Side-chain swaps in a minibinder for a Leptospira uracil-DNA glycosylase-like protein

The target is a uracil-DNA glycosylase-like domain-containing protein from Leptospira, possibly just one domain of it: MSVDSNEETIFTFWNSYQEQFKADNKNIHPDDEKILESFNFEAKPLFNFEYPPGPYFGPLEKSKLIFLYGNPGVDTDSKEALKNQNHLKLLYDQLSGSESYPSIPGWVKWYSNKFNNLLTSGLKESQKSEVLEKSKQFIAVFNIIPYASENMDQLNKIENCLKSSWLAQKYLRETLIPEAKSGKRMIVVCRSSHLWGLRSNHGIENIIMNKSRNGIDSENIAKIRKWYQDEISVITH

The starting minibinder is: GVDFDVDVDAMSADDMKALIKKYKKYLRKNYKGNMEAFEYRQFLDDLMHEVEHGGDTAEIKKLLKGVSKDLKAFVNR

Computed backbone of the complex, before any changes:
Amino acid sequence: MSVDSNEETIFTFWNSYQEQFKADNKNIHPDDEKILESFNFEAKPLFNFEYPPGPYFGPLEKSKLIFLYGNPGVDTDSKEALKNQNHLKLLYDQLSGSESYPSIPGWVKWYSNKFNNLLTSGLKESQKSEVLEKSKQFIAVFNIIPYASENMDQLNKIENCLKSSWLAQKYLRETLIPEAKSGKRMIVVCRSSHLWGLRSNHGIENIIMNKSRNGIDSENIAKIRKWYQDEISVITH
Amino acid sequence: GVDFDVDVDAMSADDMKALIKKYKKYLRKNYKGNMEAFEYRQFLDDLMHEVEHGGDTAEIKKLLKGVSKDLKAFVNR
């Protein structure tokens, strides 16, 4: 009743959160908190709410290359980075869906680990840093569950129950899939395909099922690299 | 504590579930705060889903063999 379901988007959902965050200073959207409370299935929290919500990183609204994942992880570098108020501001700014991938310790390390081979293979070492940095304005990472965790065993119990996950699914089904079918975007499914509702036999050329543990599998990397280079060279000039 | 040199081809679905659970537990306990370990656990969770829902057995075993090899290399770094 708080929002018309046909007009609510993942971006308006997270924009409404920012006003409520100022009021209660919690790293969970109140509509998701209500859902978690209604289950009453755990006394011990599943998520680490010291982390700002991370439904996406990078310019999801306009990006032509989108990587689908499960939820943010917790590590030592990212935890330390949260002590810096400028880093926190950059993370909250991500919720607009228009910001470049954040240049924050931990986030940059993850980004490089995932995308260095895709973006810089065959380049001189002196060129790689600039190429990686430039790519941050064109690539988005999209999570089905926005909350960081260390323990995934109980995550499967809440799977698609969160409102944030419903709206991520809605954006996938109503915007991203049609645009992938028309050739306007490429979607690369890296984790949690069952939560995203995508199967290997979906038949959509611009939706790539990536089954590599890290980065992009060898069968798909050349196709994804060519897409990025073709679409970026058009955009930048 | 966990043996990464396992004969995956000989495993039943229940054996594979047990192995995946053992790997996830080992990584959670021994690599807290490590992003690579967290991502291995996410991959293993996806693979568990395939085992539980009757995915292609040959593909599942190939992926499980591959991650077992990757994990052996990871823990020995």

All structures and effects described here come from computation, and none has been measured in an experiment.

What happens when the binder's Tyr40, on helix 2, becomes phenylalanine? Y40F is predicted to be helpful. The tyrosine both lies against the target's Arg213 and forms a hydrogen bond with it, while the phenylalanine keeps only the packing. An arginine offers a flat charged group and a hydrocarbon stalk for a ring to rest on, and the result suggests that this matters more here than the hydroxyl. The Y40F design becomes the parent, the best design so far and the basis for the next round.

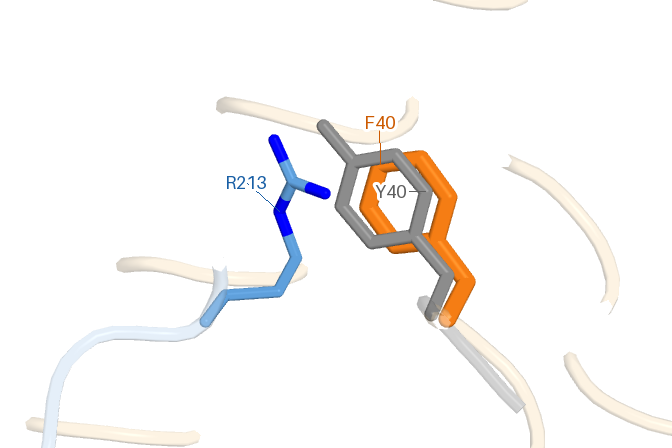
Y40F beside the target's Arg213, with the old side chain in gray, the new one in orange and the target in blue. Here and below, any dashes link polar atoms that lie close in one sampled model; some don't hold up in repeat predictions, and the text doesn't count them.

How does glutamine do in place of the neighboring Arg41? With R41Q, predicted binding is improved. The arginine donates a hydrogen bond to the backbone of the target's Glu150. The glutamine bonds to the backbone of Met152 instead and nestles against Asn151 and Met152. The binder's Phe38 also picks up contact with Asn151, and its Arg28 trades a salt bridge to Asp153 for packing against Asn151 and Asp153. A shorter, neutral side chain may simply sit more snugly along this stretch of the target. R41Q joins the parent.

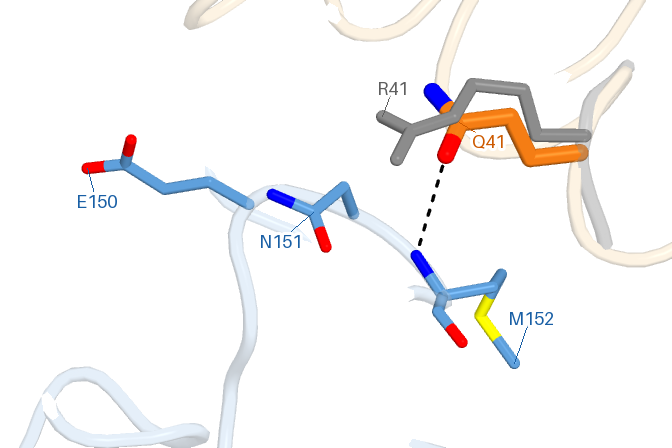
R41Q with the target's Glu150, Asn151 and Met152.

What about shortening both Glu36 and Gln42 on helix 2? E36A with Q42S is predicted to be harmless. Glu36 only grazes the target's Arg213, so alanine has little to lose. Gln42 hydrogen-bonds to Asn71, including its backbone, and touches Met152, whereas serine hardly reaches Met152 and Arg191. A backbone hydrogen bond appears between the binder's Gly33 and the target's Thr76, which may offset the loss. With no net gain, the parent stays as it is.

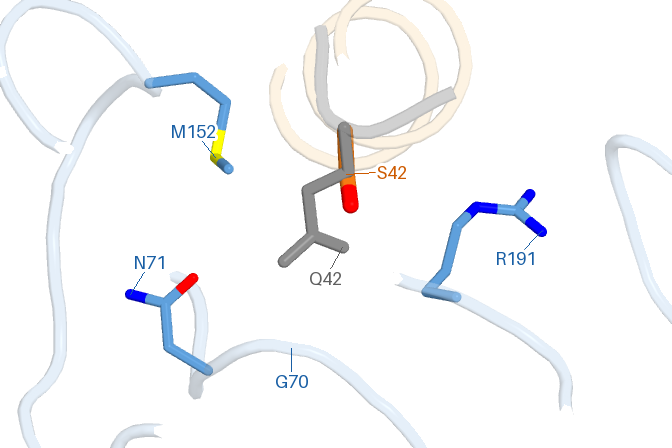
Q42S among the target's Gly70, Asn71, Met152 and Arg191.

Can leucine stand in for the binder's Met35? M35L is predicted to be tolerated. The flexible methionine, on helix 2, spreads across the target's Gly73, Val74, Asp75 and Trp110. Leucine, branched and shorter in reach, keeps Gly73 and Asp75 but lets go of the other two. Covering part of this patch with a hydrophobic group seems to be enough. The parent keeps Met35.

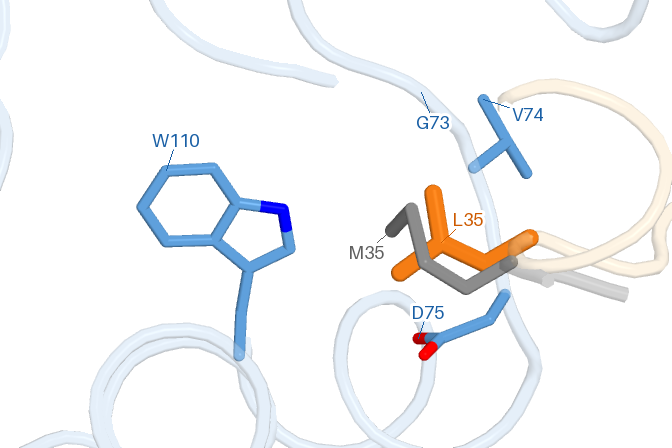
M35L against the target's Gly73, Val74, Asp75 and Trp110.

And if Gln42 alone becomes threonine? Q42T leaves predicted binding unchanged. The hydrogen bonds to the target's Asn71 disappear, but threonine still touches Met152 and finds a new hydrogen-bond partner in Arg191. Elsewhere, the binder's Arg28 regains its salt bridge with Asp153. Together with the serine result, this suggests that Gln42's bonds to Asn71 are dispensable, however convincing they look in the model. The swap is not kept.

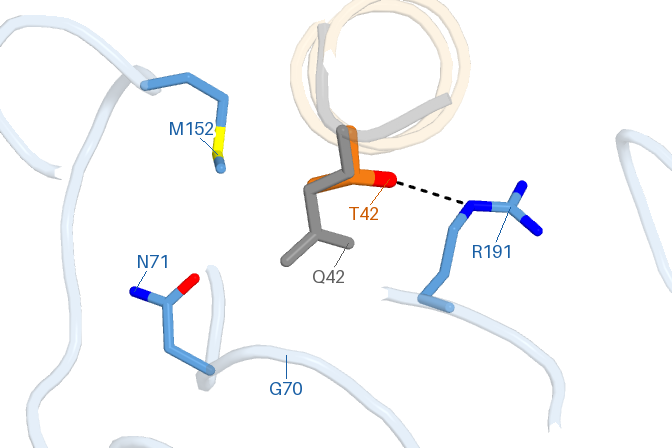
Q42T with the target's Gly70, Asn71, Met152 and Arg191.

What does replacing Arg28, on the binder's helix 1, with glutamine do? R28Q is predicted to be harmless. Arginine leans on the target's Asn151 and Asp153, and glutamine holds on to Asn151 only. A positive charge near an aspartate looks useful, but this pairing has come and gone between models, as one might expect of a loose interaction. Arg28 remains in the parent.

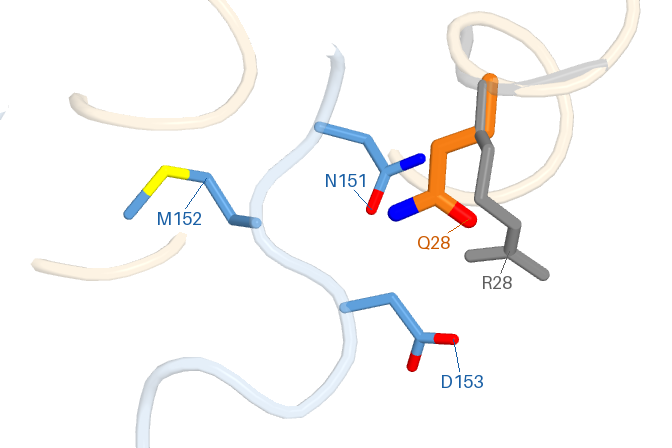
R28Q near the target's Asn151, Met152 and Asp153.

How do tyrosines fare at positions 38 and 49 of helix 2? The design carrying F38Y and H49Y outperforms the parent in silico. Phe38 sits between two segments of the target, touching Pro72 and Gly73 on one side and Ser149 through Met152 on the other. Tyr38 occupies much the same space and adds hydrogen bonds to Asn71 and Ser149, so its hydroxyl has polar partners waiting. Further along, His49 rests on the target's His194, and the larger Tyr49 extends that contact to Arg199.

The binder's Lys24 and Arg28 also form salt bridges with Asp153 in this model. Either tyrosine could plausibly account for the gain, and since they arrive together, neither can be given the credit. Both go into the parent.

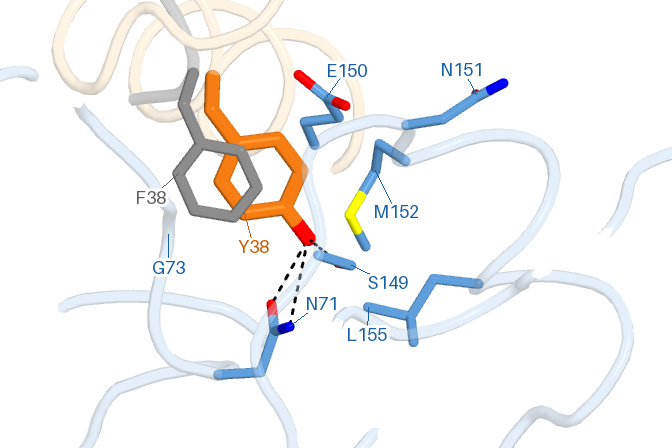
F38Y surrounded by target residues including Asn71, Gly73, Ser149 and Met152.

What is the effect of a tyrosine in place of Asp70, on the binder's helix 3? D70Y is predicted to be severely damaging. The aspartate lies against the target's Arg213 and forms a salt bridge with it. Tyrosine preserves the touch but cannot pair with the charge. The binder's Phe40 and Phe43 already supply rings to this arginine, so it probably needs a counter-charge more than further aromatic bulk. The parent retains Asp70.

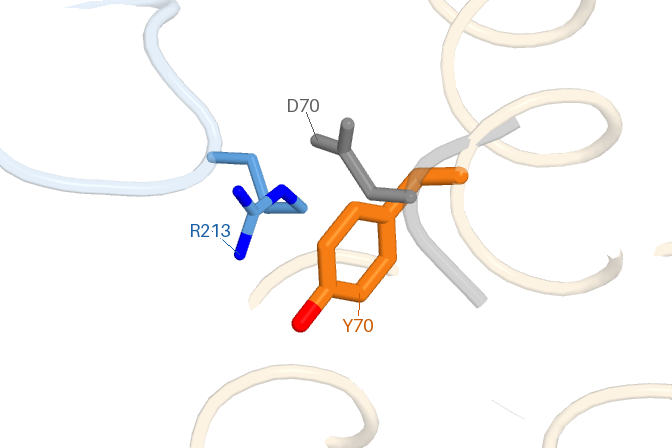
D70Y next to the target's Arg213.

What if the charge at the binder's Glu50 is reversed? With E50K, predicted binding is reduced. This helix 2 glutamate forms a salt bridge with the target's Arg199, while lysine makes no lasting contact with the target. The likely cost is the lost ion pair, perhaps compounded by putting a positive charge near an arginine. The swap is dropped.

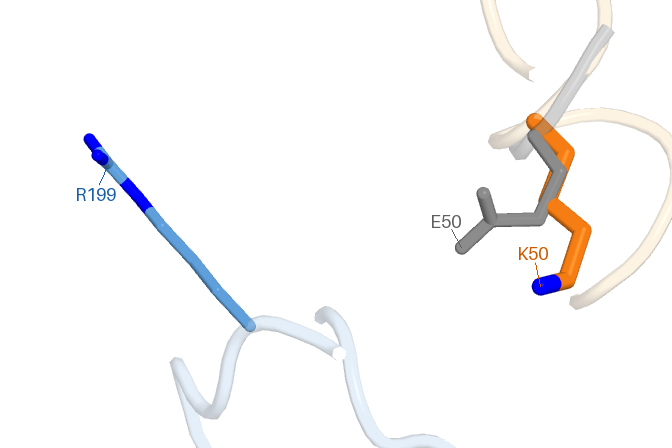
E50K and the target's Arg199.

How does R28Q fare alongside an aspartate in place of Phe43? R28Q with F43D underperforms in silico. Gln28 gives up arginine's salt bridge to the target's Asp153 but hydrogen-bonds to Asn151 and Asp153. On helix 2, Phe43 packs against Arg191 and Arg213, and Asp43 forms salt bridges with both, although it no longer packs on Arg191. That arginine also gains the binder's Glu39 as a partner and loses its salt bridge with Asp46.

R28Q alone was harmless in an earlier parent, so suspicion falls mainly on F43D. The new salt bridges apparently do not repay the loss of a broad ring, and another acid may merely compete with those already there. Neither swap is kept.

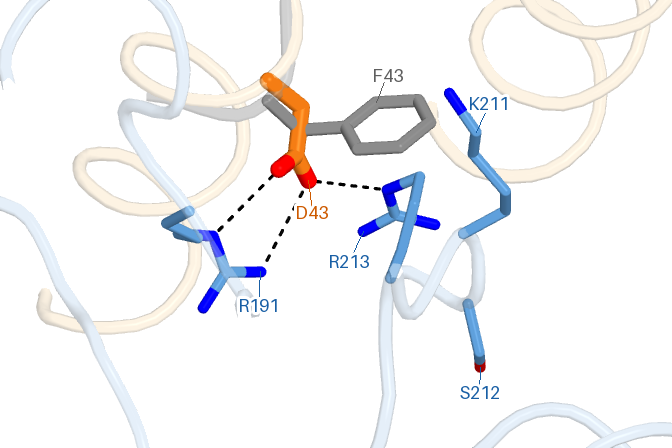
F43D with the target's Arg191, Lys211, Ser212 and Arg213.

What comes of trimming Lys24, on helix 1, to alanine? K24A is predicted to be tolerated. The lysine's salt bridge with the target's Asp153 goes, and alanine has no stable contact to offer in its place. The binder's Arg28 is still paired with that aspartate and now packs against it too, which may make the lysine redundant. The parent is left alone.

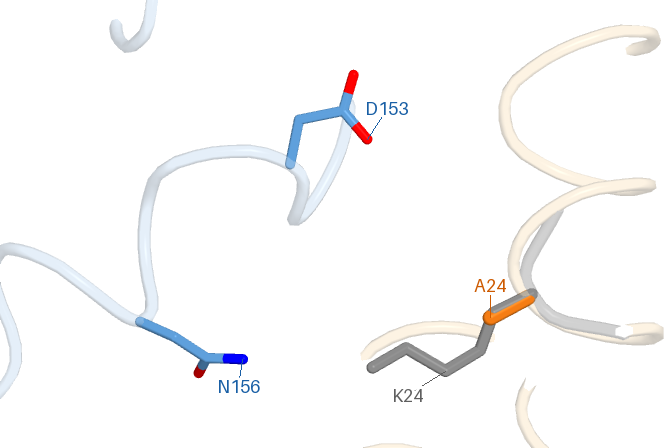
K24A near the target's Asp153 and Asn156.

Can the binder's Glu39 be exchanged for its neutral counterpart? E39Q is predicted to be harmful. From helix 2, the glutamate forms a hydrogen bond with the target's Trp110 and a salt bridge with Lys114. Glutamine manages only a hydrogen bond to Lys114. Other binder contacts fall away as well, including Phe40's packing on Arg213 and Asp46's salt bridge with Arg191. The two side chains are nearly the same shape, so the carboxylate itself seems to be what counts. Glu39 stays.

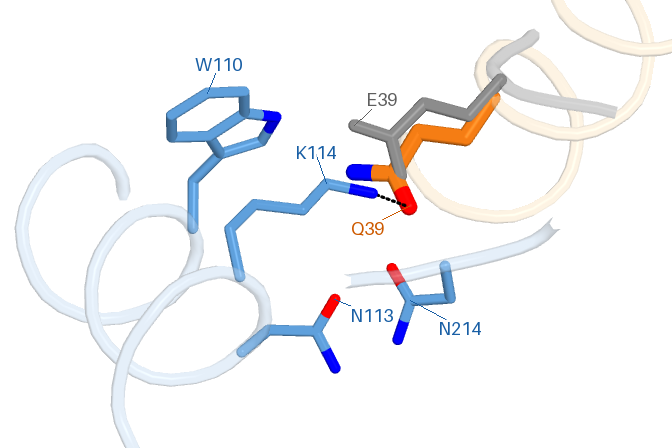
E39Q with the target's Trp110, Asn113, Lys114 and Asn214.

What about leucine at the binder's loop residue Gly33, together with phenylalanine at Tyr49? After G33L and Y49F, predicted binding is unchanged. Leu33 preserves glycine's backbone hydrogen bond to the target's Glu150, adds one to the backbone of Thr76, and touches Val74, Asp75 and Lys79. Phe49 rests on His194 and Arg199 just as tyrosine does, which hints that the ring matters more than the hydroxyl. The extra leucine contacts bring no visible benefit, though the two swaps could be masking each other. The parent takes neither.

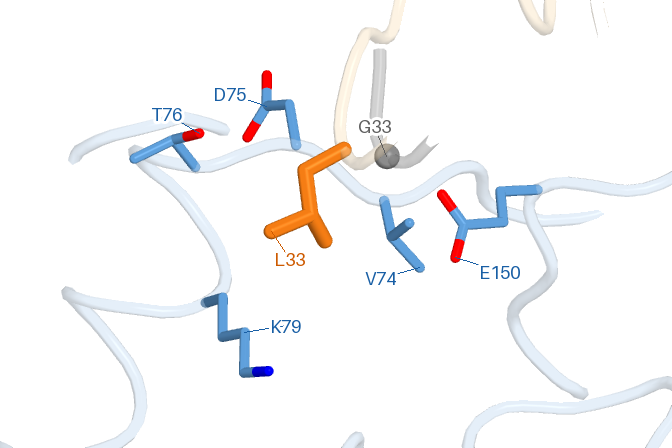
G33L beside the target's Val74, Asp75, Thr76, Lys79 and Glu150.

How does helix 2 respond to histidine at position 40 and proline at position 45? F40H with D45P underperforms by a wide margin in silico. His40 fails to maintain phenylalanine's contact with the target's Arg213. Asp45 touches Met152 and hydrogen-bonds to Asn156, while Pro45 loses both and meets His194 instead. Proline also lacks the backbone NH that a helix relies on, so it may distort the binder's main binding element. The loss of Tyr38's contact with Ser149 and of Gln41's bond to Glu150 would fit that, but the blame cannot be divided between the swaps. Both are discarded.

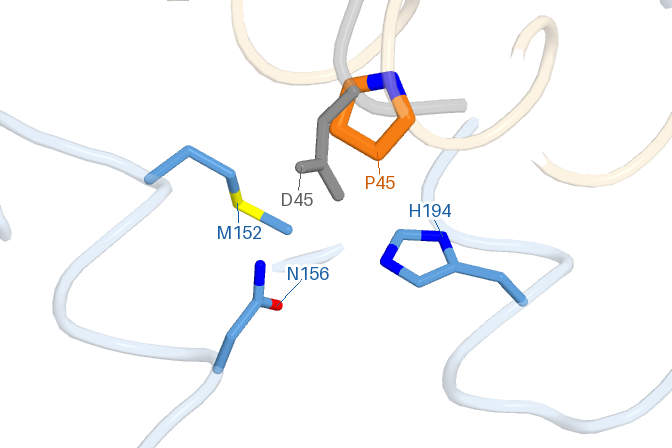
D45P with the target's Met152, Asn156 and His194.

Asp45 sits close to a like charge, the target's Asp153, so what does a phenylalanine do there? D45F is predicted to be damaging. The ring removes that charge pairing and contacts Met152, Leu155, Asn156 and His194, but it gives up the hydrogen bond to Asn156. The binder's Tyr38 also loses its packing on Asn71, and Met35 its packing on Val74. The local contacts alone do not explain the drop. Possibly the hydrogen bond is valuable, or the bulky ring nudges the helix out of place. The parent keeps Asp45.

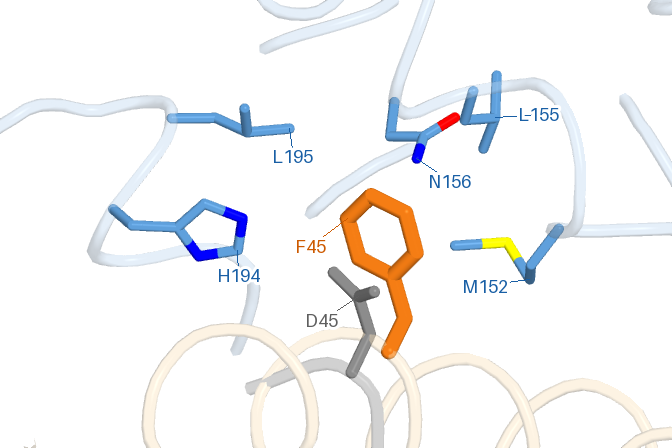
D45F among the target's Met152, Leu155, Asn156, His194 and Leu195.

What happens when the binder's Asp46 becomes serine and Asp70 becomes glutamate? With D46S and D70E, predicted binding is sharply reduced. Asp46, on helix 2, packs against the target's Arg191, forms a salt bridge with it and hydrogen-bonds to the backbone of Ser192. Serine merely brushes this region. Glu70 keeps the salt bridge with Arg213 but loses aspartate's packing. The binder's Glu39 and Glu36 pick up salt bridges with Arg191 and Arg213, respectively, without rescuing the design. Losing Asp46 looks the more disruptive change, but neither swap was tried alone, and position 70 may be sensitive to length as well as charge. The parent stands.

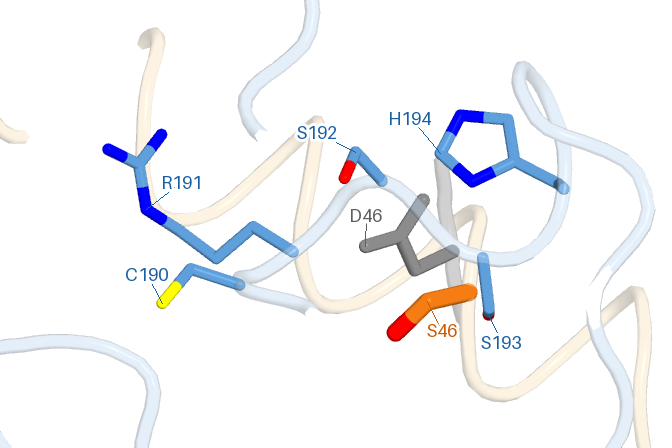
D46S with the target's Arg191, Ser192, Ser193 and His194.

The best design overall is therefore the one carrying F38Y, Y40F, R41Q and H49Y. It far outperforms the starting binder in silico, and its interface is predicted with confidence. Its sequence is: GVDFDVDVDAMSADDMKALIKKYKKYLRKNYKGNMEAYEFQQFLDDLMYEVEHGGDTAEIKKLLKGVSKDLKAFVNR

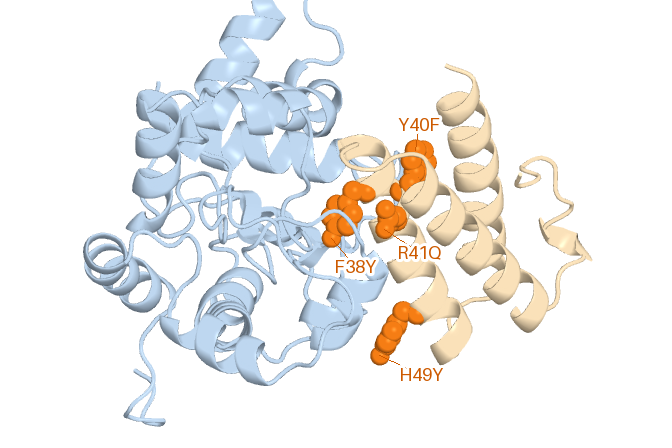
The final complex, with the target in pale blue, the binder in pale orange and the side chains that differ from the start as orange spheres.

For this target, the predictions favor a helix 2 that presents both rings and acids to a positively charged surface. Phe40 and Phe43 pack against the target's Arg213, with Phe43 also covering Arg191. Around them, the binder's Glu39 pairs with Lys114, Asp46 with Arg191, Glu50 with Arg199, and Asp70, from helix 3, with Arg213. The models also prefer glutamine to arginine at position 41, along the target's Glu150 to Met152, and aspartate at position 45, beside Asn156. Tyrosines at 38 and 49 are favored as a pair, the first bonding to Asn71 and Ser149 and the second lying on His194 and Arg199.

There appears to be more freedom at binder positions 24, 28, 33, 35, 36 and 42, where the substitutions tried can be absorbed without predicted gain or loss. The predictions argue against neutralizing or reversing the acids that face the target's basic residues, trading Phe43 for another acid, or putting a bulky ring at 45 or 70. Histidine at 40 and proline at 45 are also disfavored, at least in combination.